The target is the bacterial citrate lyase subunit beta-like protein.

Target sequence: MIRIRRSLLFMPGNEMRKILKGAQLGPDAVIMDIEDGVAPDRKEEARRTIREALETVDFGQTERLVRINPIGSGLEVDDLRATVGGKPDGYVIPKVESAEQVRWVSRWLAAAERRHGWEVGSIRLVLLIETARGVLNAASIAAADDRIDALAFGSEDYAGDVGAIRTRESLEILYARSHVVTAAAAYGRQAIGTVFIDLHDLDAFRAEAEFELQLGYTGKLAIHPRQVPVIHDVFTPSPEEVERARKLLEAFEAHKAEGRGAFAYEGKMVDMPIVRAAQWVLARAREQ

Starting minibinder sequence: MKEEELEKIIEKFKSEVKEAINFFLSQGKKYTKSLIAAFFDVLEGVYQDFLEDLEELEEKYNEN

Predicted structure:
Amino acid sequence: MIRIRRSLLFMPGNEMRKILKGAQLGPDAVIMDIEDGVAPDRKEEARRTIREALETVDFGQTERLVRINPIGSGLEVDDLRATVGGKPDGYVIPKVESAEQVRWVSRWLAAAERRHGWEVGSIRLVLLIETARGVLNAASIAAADDRIDALAFGSEDYAGDVGAIRTRESLEILYARSHVVTAAAAYGRQAIGTVFIDLHDLDAFRAEAEFELQLGYTGKLAIHPRQVPVIHDVFTPSPEEVERARKLLEAFEAHKAEGRGAFAYEGKMVDMPIVRAAQWVLARAREQ
Amino acid sequence: MKEEELEKIIEKFKSEVKEAINFFLSQGKKYTKSLIAAFFDVLEGVYQDFLEDLEELEEKYNEN
Repeated sequence: MIRIRRSLLFMPGNEMRKILKGAQLGPDAVIMDIEDGVAPDRKEEARRTIREALETVDFGQTERLVRINPIGSGLEVDDLRATVGGKPDGYVIPKVESAEQVRWVSRWLAAAERRHGWEVGSIRLVLLIETARGVLNAASIAAADDRIDALAFGSEDYAGDVGAIRTRESLEILYARSHVVTAAAAYGRQAIGTVFIDLHDLDAFRAEAEFELQLGYTGKLAIHPRQVPVIHDVFTPSPEEVERARKLLEAFEAHKAEGRGAFAYEGKMVDMPIVRAAQWVLARAREQ
Repeated sequence: MKEEELEKIIEKFKSEVKEAINFFLSQGKKYTKSLIAAFFDVLEGVYQDFLEDLEELEEKYNEN
């Protein structure tokens, strides 16, 4: 069963004090970063700090993720070696561009899991799709391996890669963000929405999160603690939504024995797409 | 038929070994000690998956 994460909060991997604050805040996941949140000359410090945090910090129910440097950068193997012994719950892989990159890491992890006596596949993957090539290959990336829990969209890196100018309307990234959620859905993965860099405008942040939910995203990356409560509010189904979904599924079960793929409910035709949407609401509610 | 299932397992193994080799060679000029060791770790993972597939097949036919 795929773990659904509403909030994933980035923490610089070389700053133990911030990691401790992130653990206390209680997001669904923290991402201890070795990549762009850490200066090149601090990446060794981040590796050591993250390993220490994995071994000594009480994260409670918060999932412990580590973002390594891009596959092919020459840094990623040392990132994995330094941290895997702390048994993180998973890795965030940035700038994923091919299924082969995913399979390479997965096979490396399988060897590490076996050496540690852990179940193969227990360390999970969240894949950042944030380049033109990654977007164009998103379907094959999403299909690549059973470790994949989620695809996350990275709007700022994507815009930089394609030469787009970011705007409040975000039309310049609409194709990419829609393609990513489609790829995730096609292979049963969670889709995680992008960071929002304006730390002061929580109303705009909420509007983006609501738009992402409309598109099929069920979680969002956060770069500041104040964003986490907004994410939880947007991505947690209301009691009314849960009850409506439950009643619709009860009606579906009542009509299932008739062998029909569609039925009338509250004056509307309901078919399998609408049934699946209700099932998704209940699945998101169970994570809470 | 047991033979067809074995052939699929062998072809999977061959394909995964070839992919790992091709990916390693595509890394260009950065063949550090770390990357070389990671390549061997990846090959070990591929090999262990192959053994597990063979063990599963053996168990399936030993129950009959």

All structures and binding effects described here are computed rather than measured, and variants are compared by a model's score for the interface.

The first variant, D41T, is superior to the starting design by the score. Asp41, in the binder's second helix, forms salt bridges with target Arg81 and Arg115, and both packs against and hydrogen-bonds to target Trp108. Threonine gives up the salt bridges but still rests on Trp108, and it forms a hydrogen bond with Arg115. Nearby, binder Glu44 now touches target Ala111 and pairs with Arg115, and binder Gln48 gains a hydrogen bond to target Arg114, while binder Glu19 stops packing against target Arg103. A neutral side chain with a methyl group may suit the tryptophan better than a carboxylate does. D41T is carried forward.

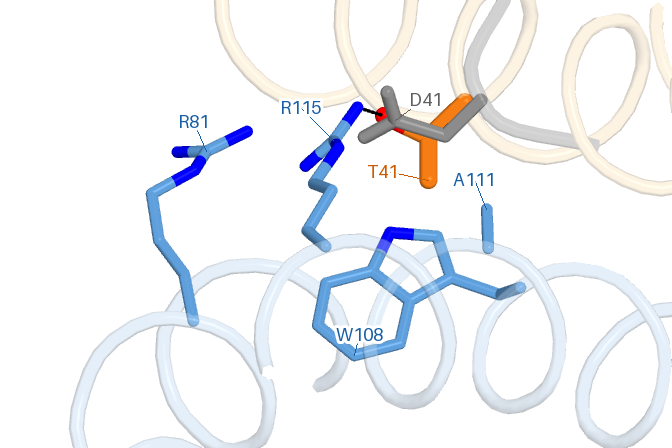
D41T is shown with target Arg81, Trp108, Ala111 and Arg115, with the old side chain in gray, the new one in orange and target residues in blue. Here and below, any dashes link polar atoms that lie close in one sampled model; the discussion ignores those that don't recur across predictions.

Adding E16D, in the first helix, gives a variant superior to the best design so far. In that design, binder Glu16 lies against target Arg107 but lacks the salt bridge it had at the start. Aspartate keeps the contact and restores the bridge, and binder Phe23 gains packing with target Glu100. The shorter side chain probably places its charge better for this arginine. The mutation is kept.

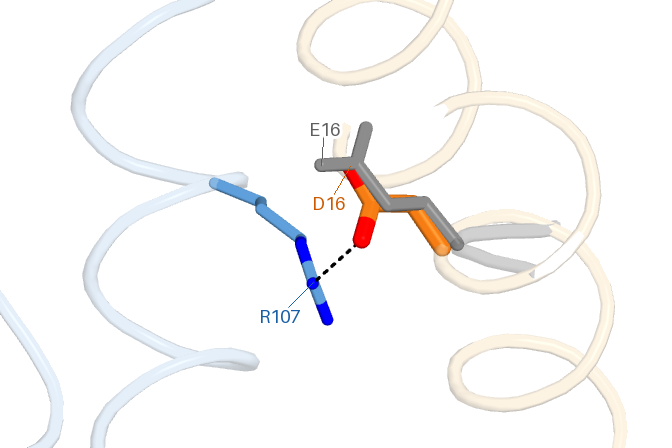
E16D is shown with target Arg107.

Q48D scores about level with the best design so far. Binder Gln48, in the second helix, packs against target Arg114, and aspartate does the same while adding a salt bridge. The extra ion pair brings no evident benefit, perhaps because water competes for both charges. Gln48 stays.

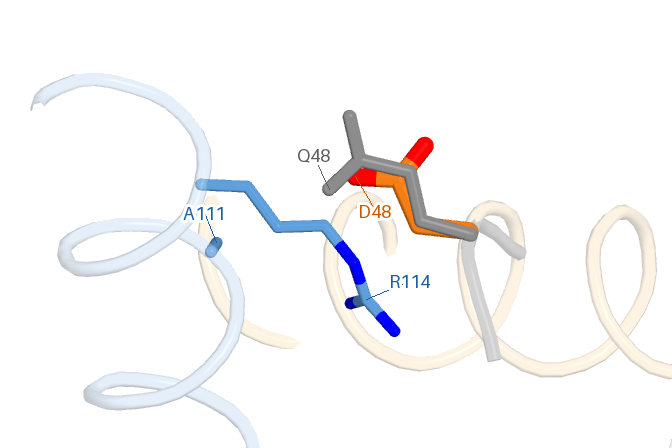
Q48D is shown with target Ala111 and Arg114.

At the neighboring position, D49E leaves the score essentially unchanged. Binder Asp49 forms a salt bridge with target Arg114, whereas the longer glutamate only grazes it. This suggests that the bridge contributes little. The mutation is not adopted.

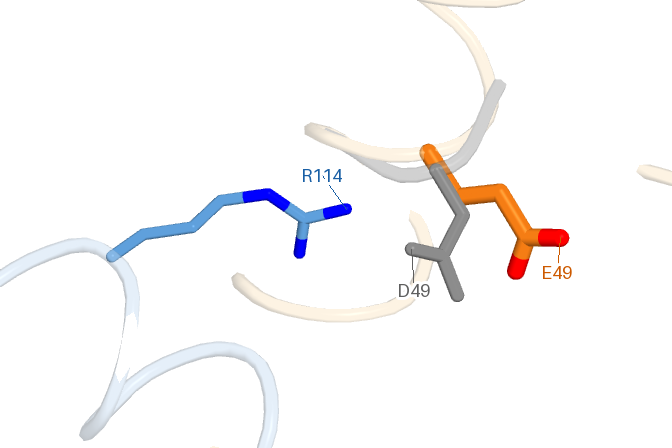
D49E is shown with target Arg114.

The F39L variant is comparable to the best design so far. Phe39, in the binder's second helix, packs against target Trp104, and leucine maintains that contact. A hydrophobic side chain appears to serve here without being aromatic. Phe39 is retained.

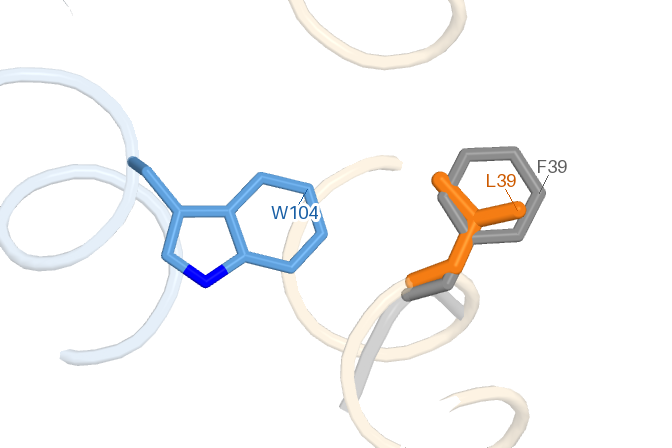
F39L is shown with target Trp104.

With D49Q, the variant is superior by the score. The salt bridge from binder Asp49 to target Arg114 becomes a hydrogen bond from a neutral amide. Glutamate, of similar length, gave no gain, so removal of the charge is the likelier cause. One possibility is that this eases repulsion from binder Glu52, which also pairs with Arg114. D49Q joins D41T and E16D in the best design so far.

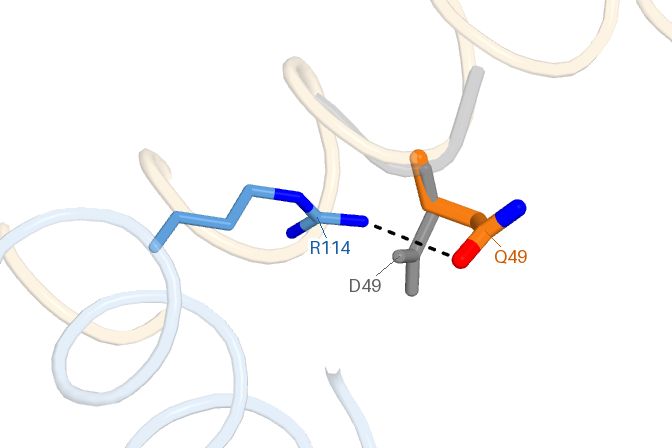
D49Q is shown with target Arg114.

T41D, which restores the original residue, is inferior to the best design so far. Binder Thr41 packs against target Trp108 and hydrogen-bonds to target Arg115. Aspartate keeps the packing, adds a hydrogen bond to Trp108 and forms a salt bridge with Arg115, but binder Ser34 loses its hydrogen bond to target Arg81. Threonine is thus preferred in two backgrounds, possibly because shielding a charge from water beside the tryptophan costs more than the polar contacts return. Thr41 remains.

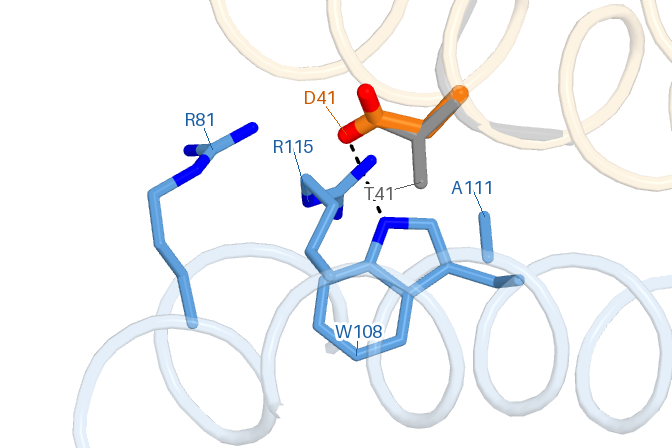
T41D is shown with target Arg81, Trp108, Ala111 and Arg115.

K2Y makes no appreciable difference to the score. The position lies in a loop at the binder's N-terminus, where neither lysine nor tyrosine makes lasting contact with the target. Lys2 is left in place.

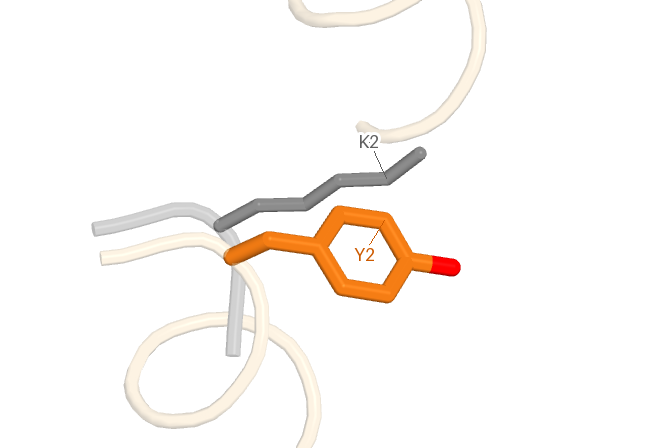
K2Y is shown, with no target residue near enough to be drawn.

For E52D, the score is again about that of the best design so far. Binder Glu52, in the second helix, forms a salt bridge with target Arg114, and aspartate preserves it. The flexible arginine can presumably accommodate either length. The design keeps Glu52.

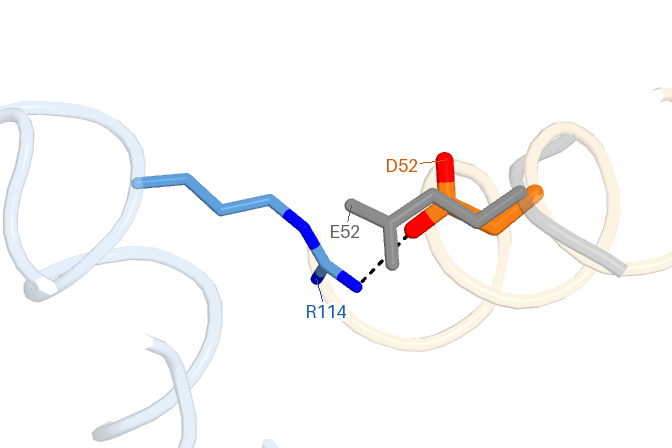
E52D is shown with target Arg114.

Q48G proves superior by the score. Binder Gln48 packs against target Arg114, whereas glycine makes only marginal contact. The contacts do not explain the gain, and glycine usually destabilizes a helix. Since glutamine and aspartate performed alike earlier, removing the side chain may give Arg114 room or let the helix settle closer. Q48G is carried forward.

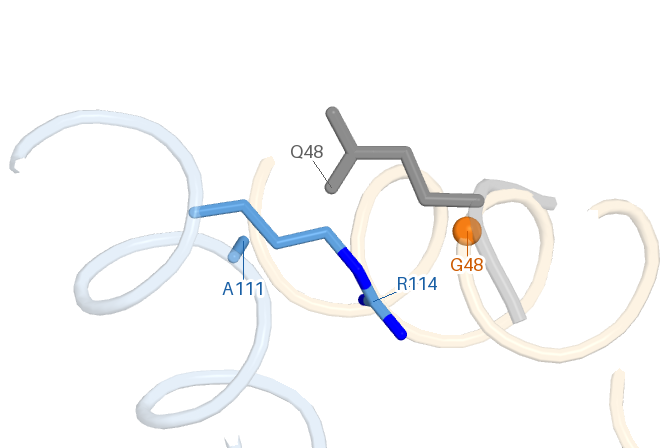
Q48G is shown with target Ala111 and Arg114.

The S34K variant is on a par with the best design so far. Ser34, in the binder's second helix, hydrogen-bonds to target Asp78 and Arg81. Lysine instead packs against Asp78 and forms a salt bridge with it, losing the link to Arg81. The two arrangements seem to be of similar value, and Ser34 stays.

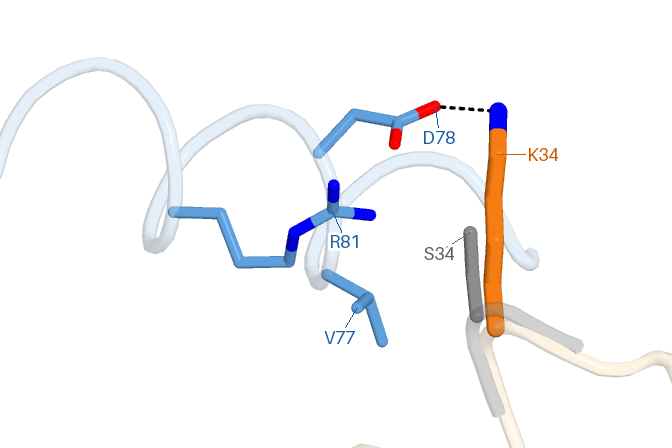
S34K is shown with target Val77, Asp78 and Arg81.

A20S, in the first helix, has little effect on the score. Binder Ala20 just brushes target Trp104, while serine forms a hydrogen bond with target Arg107. Binder Ser34 also loses its bond to target Arg81, so gain and loss may cancel. The mutation is not kept.

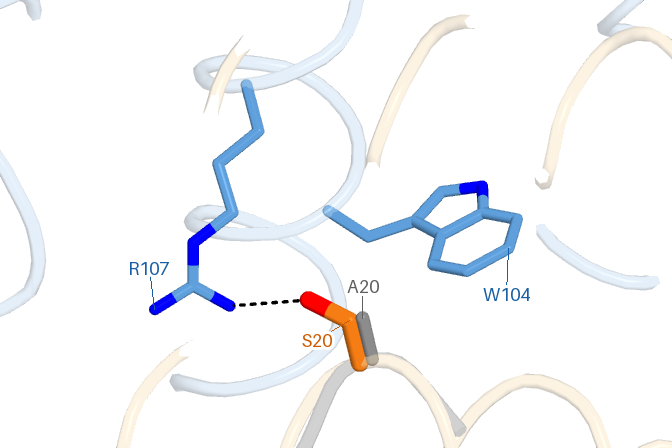
A20S is shown with target Trp104 and Arg107.

G45D is far inferior by the score. Gly45, in the binder's second helix, hydrogen-bonds to target Arg114 through its backbone. Aspartate replaces this with a salt bridge to Arg114 and presses against target Arg107 and Ala110. Binder Val46 loses its packing on Arg107, although binder Glu19 and Ser34 gain contacts with target Arg103 and Val77, respectively. The helices probably approach too closely here to admit a charged side chain without shifting. Gly45 is retained.

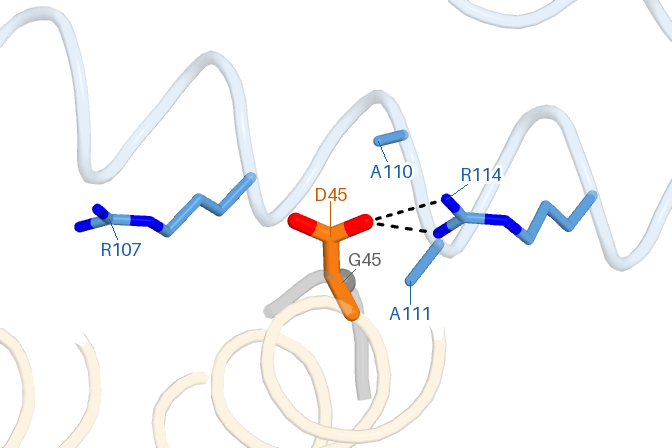
G45D is shown with target Arg107, Ala110, Ala111 and Arg114.

E11Q scores much the same as the best design so far. Neither glutamate nor glutamine at this position in the binder's first helix has a persistent contact with the target, consistent with the lack of effect. Glu11 is left unchanged.

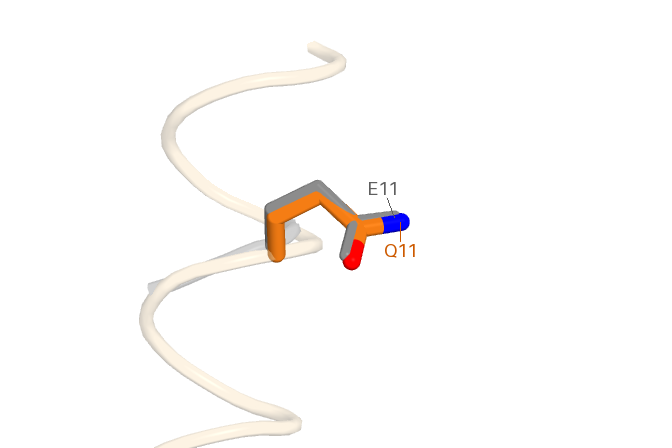
E11Q is shown, with no target residue near enough to be drawn.

The best design overall combines E16D, D41T, Q48G and D49Q. It is far superior to the starting design by the score, and its interface is predicted with confidence, although the Gln49 hydrogen bond is not among the contacts listed for the final model.

Final sequence: MKEEELEKIIEKFKSDVKEAINFFLSQGKKYTKSLIAAFFTVLEGVYGQFLEDLEELEEKYNEN

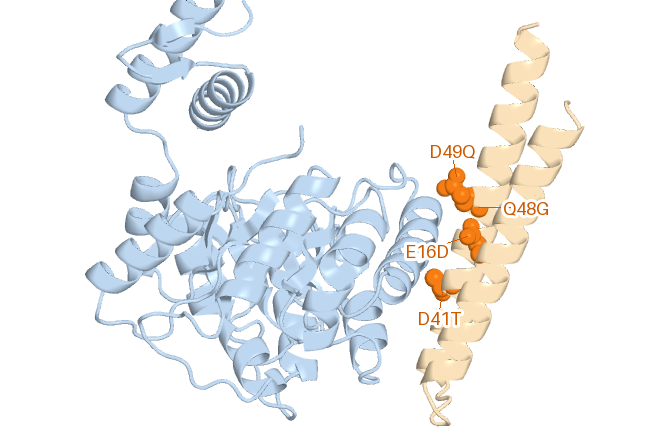
The final complex is shown with the target in pale blue, the binder in pale orange and the side chains that differ from the start as orange spheres.

On this target, the predictions favor a hydrophobic center bordered by selected polar contacts. Binder Phe23, Phe24, Phe39 and Val42 cover target Trp104, Val42 also reaches target Trp108, and binder Ala38 and Val46 meet target Val77 and Arg107. Of these, only position 39 is varied, and it tolerates leucine. Acidic binder residues pair with the surrounding target arginines: Asp16 with Arg107, Glu19 with Arg103 and Arg107, Glu44 with Arg115, and Glu52 with Arg114. Aspartate is preferred to glutamate at binder position 16, either serves at 52, and serine or lysine can engage target Asp78 from 34.

Elsewhere along the binder's second helix, the predictions favor neutral residues: threonine at 41 against target Trp108, and glycine at 45 and 48 and glutamine at 49 near target Arg114. They argue against adding an acid wherever an arginine is within reach. Despite forming a salt bridge each time, aspartate brings no gain at 48, is inferior to the neutral choice at 41 and 49, and is most strongly disfavored at 45.